The target was the PAAR domain-containing protein from Burkholderia, possibly a single domain of it.

Target sequence: MTRSLIVLGNTSTHGGAVQTATTGLMVNGIPVAGHGDILQCPMHGPVALQASGSGMQSNGKAPIRDGDTAACGATLIASRSRVTWAG

Starting nanobody, numbered sequentially along the chain: QVQLQESGGGLVQAGGSLRLSCAASGSTSNIYYMGWYRQAPGKEREFVAGIVDYGTTDYADSVKGRFTISRDNDTVYLQMNSLKPEDTAVYYCAAIKLRGGSYRNQQTYWGQGTQVTVSS

Here is the predicted structure of the unmutated complex.
């Protein structure tokens, strides 16, 4: 099952927003976040993201996908994206 | 434990410059991210600038072209040029420390803040 990609500005179940998106991929002109990019969590401060998949990488970074969890317990939420990535 | 200590805040006239510093001390190995945040009275804390690992930087739109973040070992700096009254806030440093090289095992630390006041 494929899951939508997380892009710059997407939120989490804790709120906040993805601040950096360094994969070099784009979805509808918005940069895609990857492994090691930063979620700004209002409850926990900045959190480095861990990709769940082992599939293809871009710029040496696996994309973050809808439903990936951050170390602070937040779940990343993709919005209105139609581009997906196989894990 | 990591302790973060900000310095360099103060009062400056609009159009002026300040340079903030944030020194990390304690168990400072594997500090992956350092960043600056600010909070004005009555507002929520907002991201200002961040630097990831070996030099990937990012900035809030409101400060791009005016502020520059840099890092030397366990000290992060924020050069603030062309300051405006709306930049008035307490500026906080934050850091992410990784344990064992995995992003699953990390801890976020905050400084106590330094006041920046920009007079018109």
């Amino acid at each position: 099952m494929t899951r939508s990609l997380i892009v710059l500005g997407n939120t989490s179940t804790h709120g906040g927003a993805v601040q950096t998106a360094t994969t070099g991929l784009m979805v509808n002109g918005i940069p895609v976040a990857g492994h090691g990019d930063i979620l700004q969590c209002p409850m926990h401060g900045p959190v480095a993201l861990q990709a769940s998949g082992s599939g293809m990488q871009s710029n040496g970074k696996a994309p973050i996908r809808d439903g990936d969890t951050a170390a602070c317990g937040a779940t990343l939420i993709a919005s209105r994206s139609r581009v997906t990535w196989a894990g | 434990q990591v302790q973060l200590q900000e310095s360099g805040g103060g009062l400056v006239q609009a159009g002026g410059s300040l340079r903030l510093s944030c020194a990390a001390s304690g168990s400072t190995s594997n500090i992956y991210y350092m960043g600056w945040y600010r909070q004005a009275p009555g507002k929520e804390r907002e991201f200002v600038a961040g630097i990831v690992d070996y030099g990937t930087t990012d900035y809030a739109d409101s400060v791009k072209g005016r502020f520059t973040i840099s890092r030397d070992n366990d000290t992060v700096y924020l050069q603030m040029n062309s300051l405006k009254p709306e930049d008035t806030a307490v500026y906080y440093c934050a850091a992410i420390k990784l344990r064992g090289g995995s992003y699953r095992n990390q801890q976020t630390y905050w400084g106590q803040g330094t006041q920046v006041t920009v007079s018109s």

All structures and effects on binding described here are computed estimates, and none has been tested experimentally.

Trial 1 made the substitution Y103→V in the binder's CDR3, where the tyrosine lay across target residues H35, G36, A48, L49 and Q50. The variant ranked higher and became the best design so far. Valine still touched H35 and A48, while binder I96 lost its contact with A48. A compact nonpolar group may fit this patch more easily than a large ring, although the shrunken footprint did not itself explain the gain.

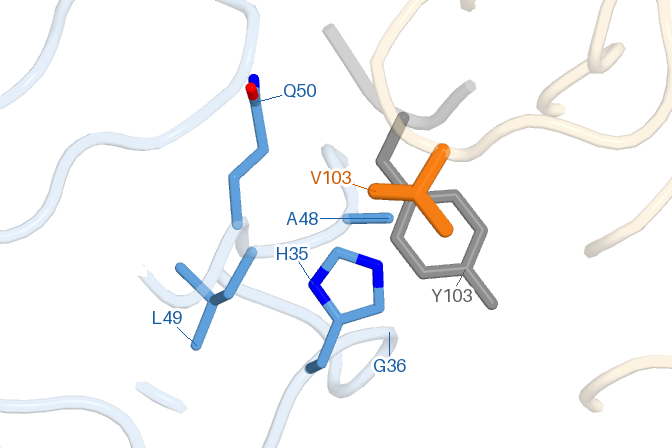
Y103→V beside target H35, G36, A48, L49 and Q50, with the old side chain gray, the new one orange and target residues blue. The close-ups each come from a single predicted structure, whose polar contacts are dashed; the text goes by what most predictions agree on, which may be fewer bonds.

Trial 2 tested Q106→L in CDR3. The glutamine hydrogen-bonded to the backbone of target A48 and touched A48 and A71. Predicted binding was much weaker, and the model could not place the binder reliably. Leucine's side chain cannot form hydrogen bonds, so it probably left that backbone group without a partner.

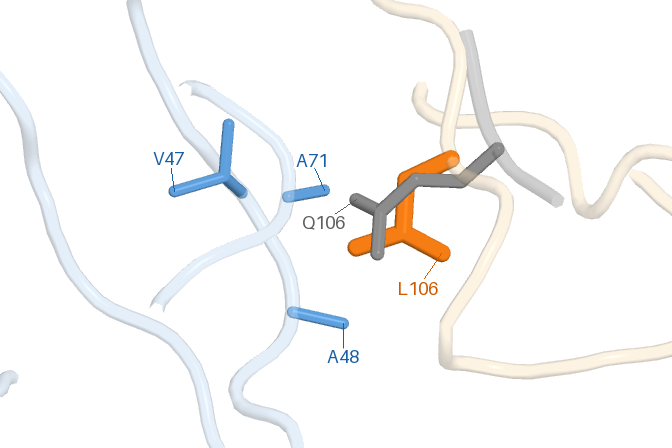
Q106→L with target V47, A48 and A71.

In trial 3, Y32→M replaced a CDR1 tyrosine that rested against target G36 and hydrogen-bonded to its backbone. This variant scored far below the best design so far, with no dependable binding arrangement. Glycine leaves the backbone exposed, and a flat ring with a hydroxyl likely suits such a surface better than flexible methionine.

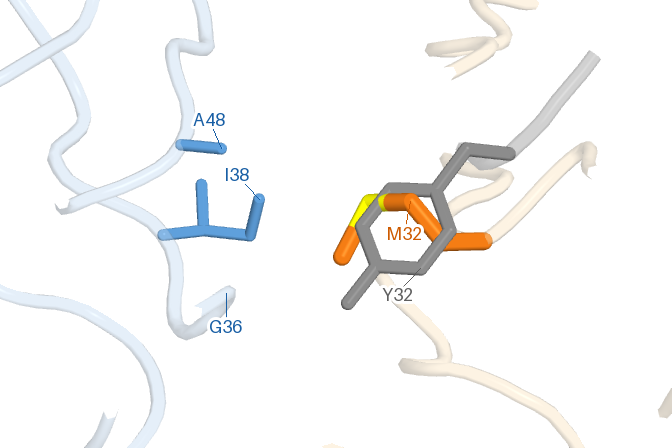
Y32→M near target G36, I38 and A48.

Trial 4 changed the next CDR1 residue with Y33→F. The tyrosine touched target I38 and P46 and hydrogen-bonded to Q40. The substitution was expected to hurt badly, and the binder's placement became uncertain. Phenylalanine lacks only the hydroxyl, which suggested that the bond to Q40 mattered greatly.

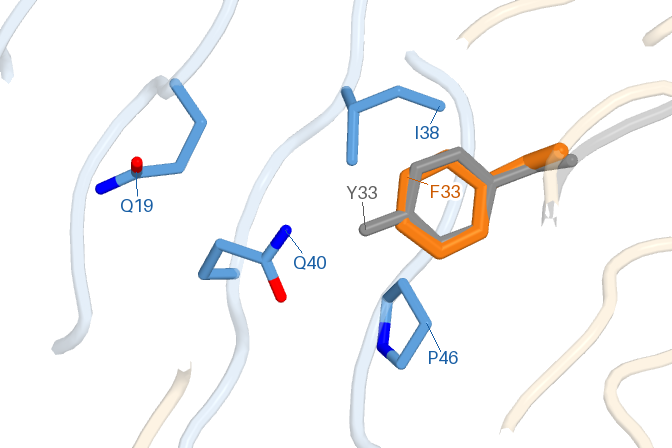
Y33→F among target Q19, I38, Q40 and P46.

Trial 5 moved to CDR2 with D58→A, replacing an aspartate that touched and hydrogen-bonded to target Q19. The ranking was essentially unchanged, and the substitution was not kept. Alanine still contacted Q19, and binder T56 gained a contact with target T20. The aspartate's hydrogen bond appeared dispensable, or was offset by the new contact.

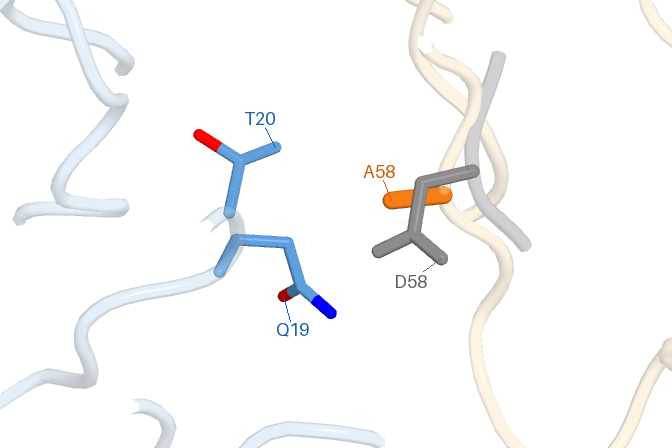
D58→A next to target Q19 and T20.

For trial 6, I96→V shortened a CDR3 side chain that sat against target P46 and V47. It ranked lower. Valine retained P46 but no longer reached V47, so isoleucine's extra carbon probably supplied useful nonpolar contact.

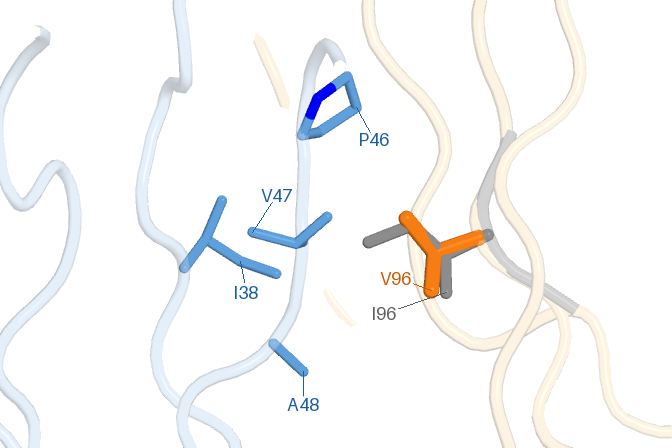
I96→V with target I38, P46, V47 and A48.

Trial 7 placed a charge at the same contact with target P46 and V47, through I96→D. Predicted binding was far weaker. The binder adopted a different orientation, in which D96 touched target G15 and hydrogen-bonded to the backbone of G16. Burying a carboxylate against proline and valine is costly, which may have disfavored the original arrangement.

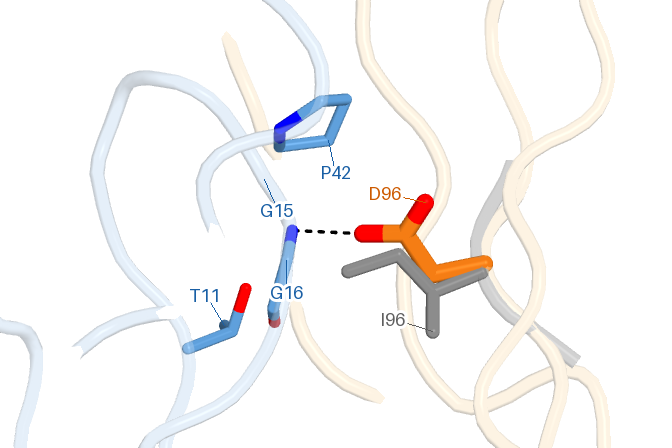
I96→D near target T11, G15, G16 and P42, with the earlier binder superimposed on the variant.

Trial 8 introduced D58→P, again replacing the CDR2 aspartate bonded to target Q19. This design scored above the Y103→V variant and became the best design so far, carrying both substitutions. Proline touched target Q19 and T20. Nearby, binder Y54 gained hydrogen bonds to target T20 and D37 and a contact with T22. A nonpolar side chain reaching T20, which neither aspartate nor alanine had done, may have accounted for the improvement.

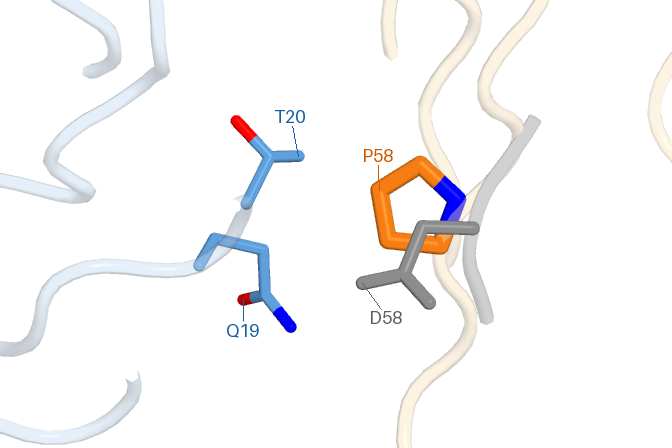
D58→P beside target Q19 and T20.

In trial 9, I96→F put an aromatic ring where isoleucine met target P46 and V47. The variant ranked much lower and yielded no trustworthy model of the complex. The ring was probably too bulky. Together with the valine and aspartate results, this suggested a nonpolar space closely matched to isoleucine.

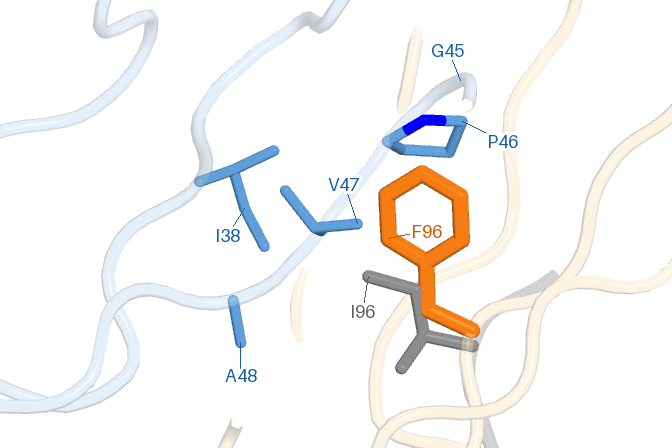
I96→F among target I38, G45, P46, V47 and A48.

Trial 10 made P58→L at the CDR2 contact with target Q19 and T20. Predicted binding stayed about level, and proline was retained. Leucine touched both residues, but binder Y54 lost its interactions with target T20, T22 and D37. Nonpolar contact at position 58 therefore seemed more important than either proline's rigidity or those Y54 interactions.

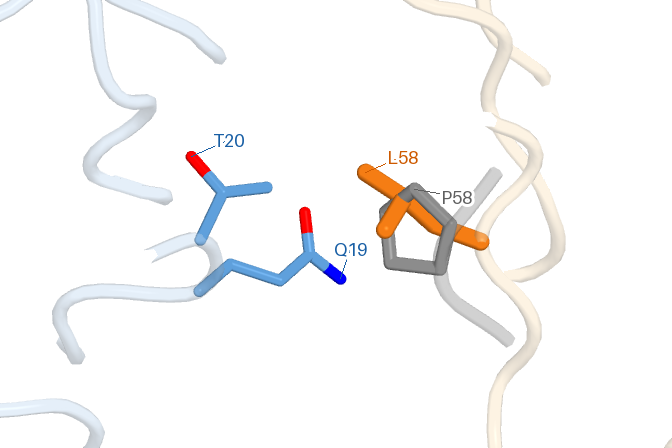
P58→L with target Q19 and T20.

Trial 11 replaced the same proline, still against target Q19 and T20, using P58→R. It scored well below the best design so far. Arginine touched Q19 and hydrogen-bonded to its backbone, but the T20 contact disappeared, as did binder Y54's interactions with T20, T22 and D37. Leucine had shed those Y54 interactions without a clear penalty, so arginine's length or positive charge was the likelier problem.

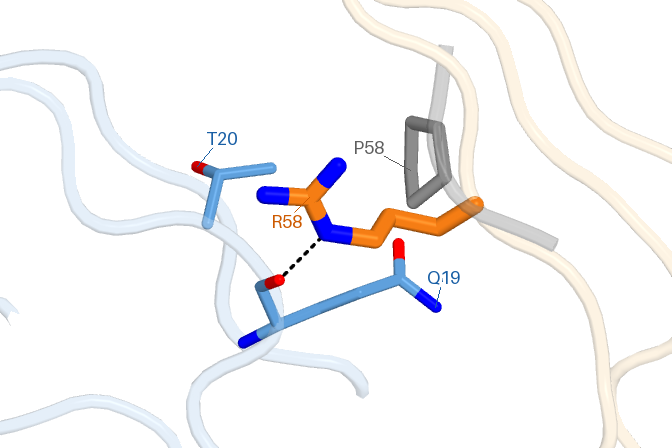
P58→R beside target Q19 and T20.

Trial 12 tested T108→E in CDR3, where threonine touched target P46 and hydrogen-bonded to its backbone. The change was expected to hurt severely, and the model settled on no reliable complex. Proline's backbone offers only a carbonyl, which needs a hydrogen-bond donor. Threonine has a donating hydroxyl, whereas glutamate's longer, charged side chain probably could not take over that role.

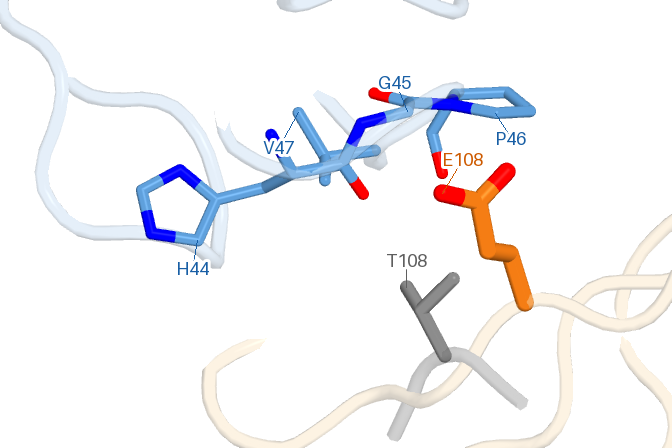
T108→E near target H44, G45, P46 and V47.

In trial 13, Q106→E altered the CDR3 glutamine that touched target A48 and A71 and bonded to the A48 backbone. It ranked far lower. Yet glutamate kept all of those interactions, and the backbone of binder V103 gained a hydrogen bond to target Q50, so the contacts did not explain the drop. A charge beside these alanines may be costly to shield from water. With the leucine result, this pointed to a need for a polar but neutral side chain.

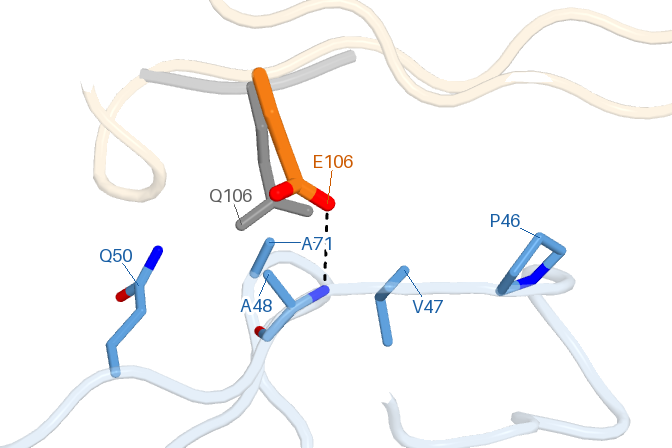
Q106→E with target P46, V47, A48, Q50 and A71.

Trial 14 examined Y54→N in CDR2. The tyrosine hydrogen-bonded to target T20 and D37 and lay against T22 and K61. The variant scored about even with the best design so far and was not adopted. Asparagine only grazed T22 and K61, while binder Y32 picked up a contact with target A48. The tyrosine apparently contributed less than its contacts implied.

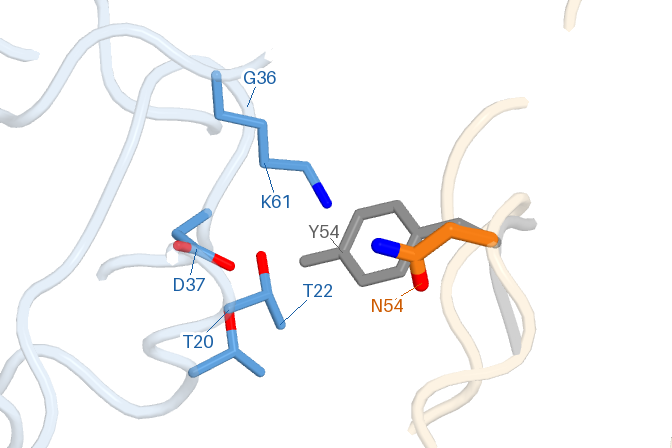
Y54→N near target T20, T22, G36, D37 and K61.

Trial 15 applied Y54→R to the same tyrosine, in its site among target T20, T22, D37 and K61. Predicted binding showed no clear change, and tyrosine stayed. Arginine made no persistent contact with the target, suggesting that this position could face solvent at little cost.

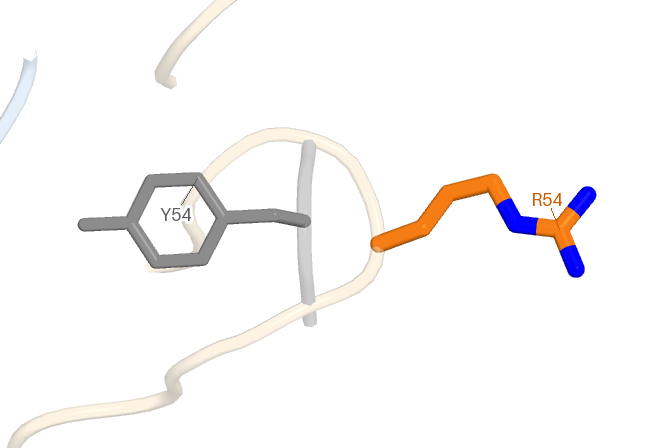
Y54→R with the earlier binder superimposed on the variant and no target residue near enough to draw.

Trial 16 repeated I96→V, now with P58 present and the isoleucine still touching target P46 and V47. Once again it ranked lower. Valine reached only P46, supporting the inference that the V47 contact was worth keeping in either background.

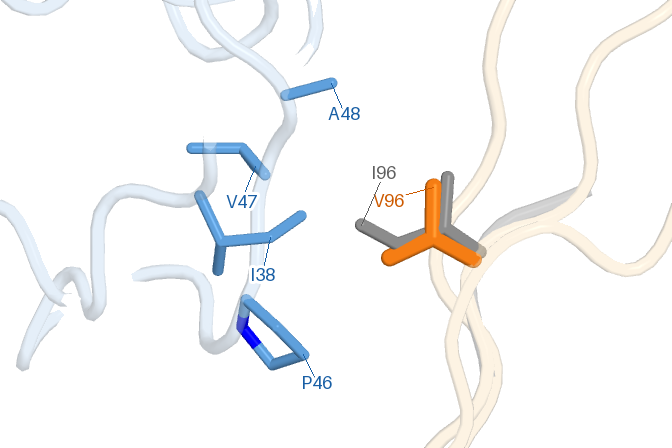
I96→V alongside target I38, P46, V47 and A48.

Trial 17 made V103→S in CDR3, where valine in this design contacted target H35, G36 and A48. Predicted binding fell sharply, and the binder's position was left unresolved. Valine's advantage over tyrosine thus seemed to involve more than smallness. Polar serine probably offered too little nonpolar surface to cover the patch.

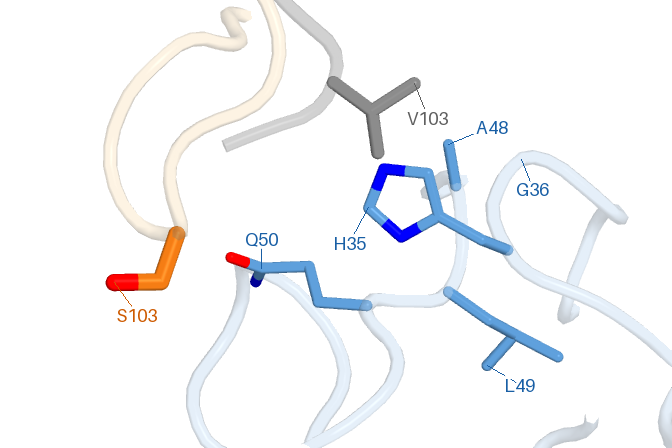
V103→S beside target H35, G36, A48, L49 and Q50.

In trial 18, Y54→F removed the hydroxyl from the CDR2 tyrosine that bonded to target T20 and D37 and touched T22 and K61. The ranking held roughly steady, and the substitution was not carried forward. Phenylalanine kept the T22 and K61 contacts without the hydrogen bonds. Unlike the hydroxyl of binder Y33, this one appeared optional.

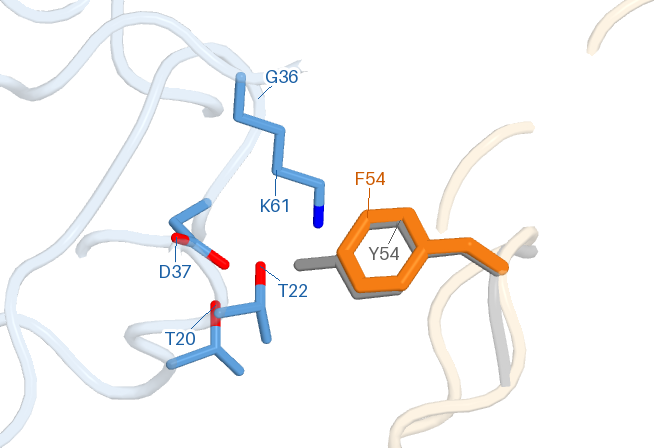
Y54→F with target T20, T22, G36, D37 and K61.

The best design overall came from trial 8 and combined Y103→V with D58→P. It ranked far above the starting nanobody, and its interface was modeled with confidence.

Final sequence: QVQLQESGGGLVQAGGSLRLSCAASGSTSNIYYMGWYRQAPGKEREFVAGIVDYGTTPYADSVKGRFTISRDNDTVYLQMNSLKPEDTAVYYCAAIKLRGGSVRNQQTYWGQGTQVTVSS

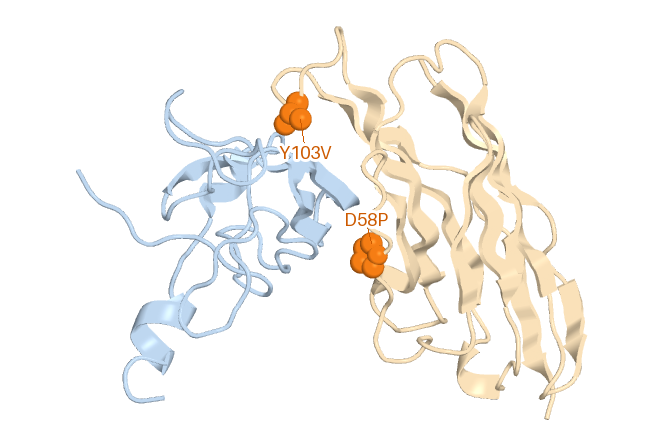
The whole final complex, with the target pale blue, the binder pale orange and the side chains that differ from the start as orange spheres.

The predictions favored a binder that combined closely fitted nonpolar contacts with neutral hydrogen-bonding groups around the target's P46–A48 strand. Binder position 96 preferred isoleucine against P46 and V47, and position 103 preferred valine against H35, G36 and A48. Binder Q106 and T108 engaged the backbone of A48 and P46, while Y32 and Y33 bonded to the G36 backbone and to Q40. Every replacement tried at these hydrogen-bonding positions was predicted to weaken binding greatly. Binder Y37, R45, F47, T56, A94, R104 and W110 also touched the target, but their importance was not tested.

In CDR2, the predictions favored proline or leucine at position 58, against target Q19 and T20, while position 54 tolerated every replacement tried. They argued against negative charge at binder positions 96, 106 and 108, arginine at 58, a shorter or aromatic side chain at 96, serine at 103, and the loss of the hydrogen-bonding groups at 32, 33, 106 and 108.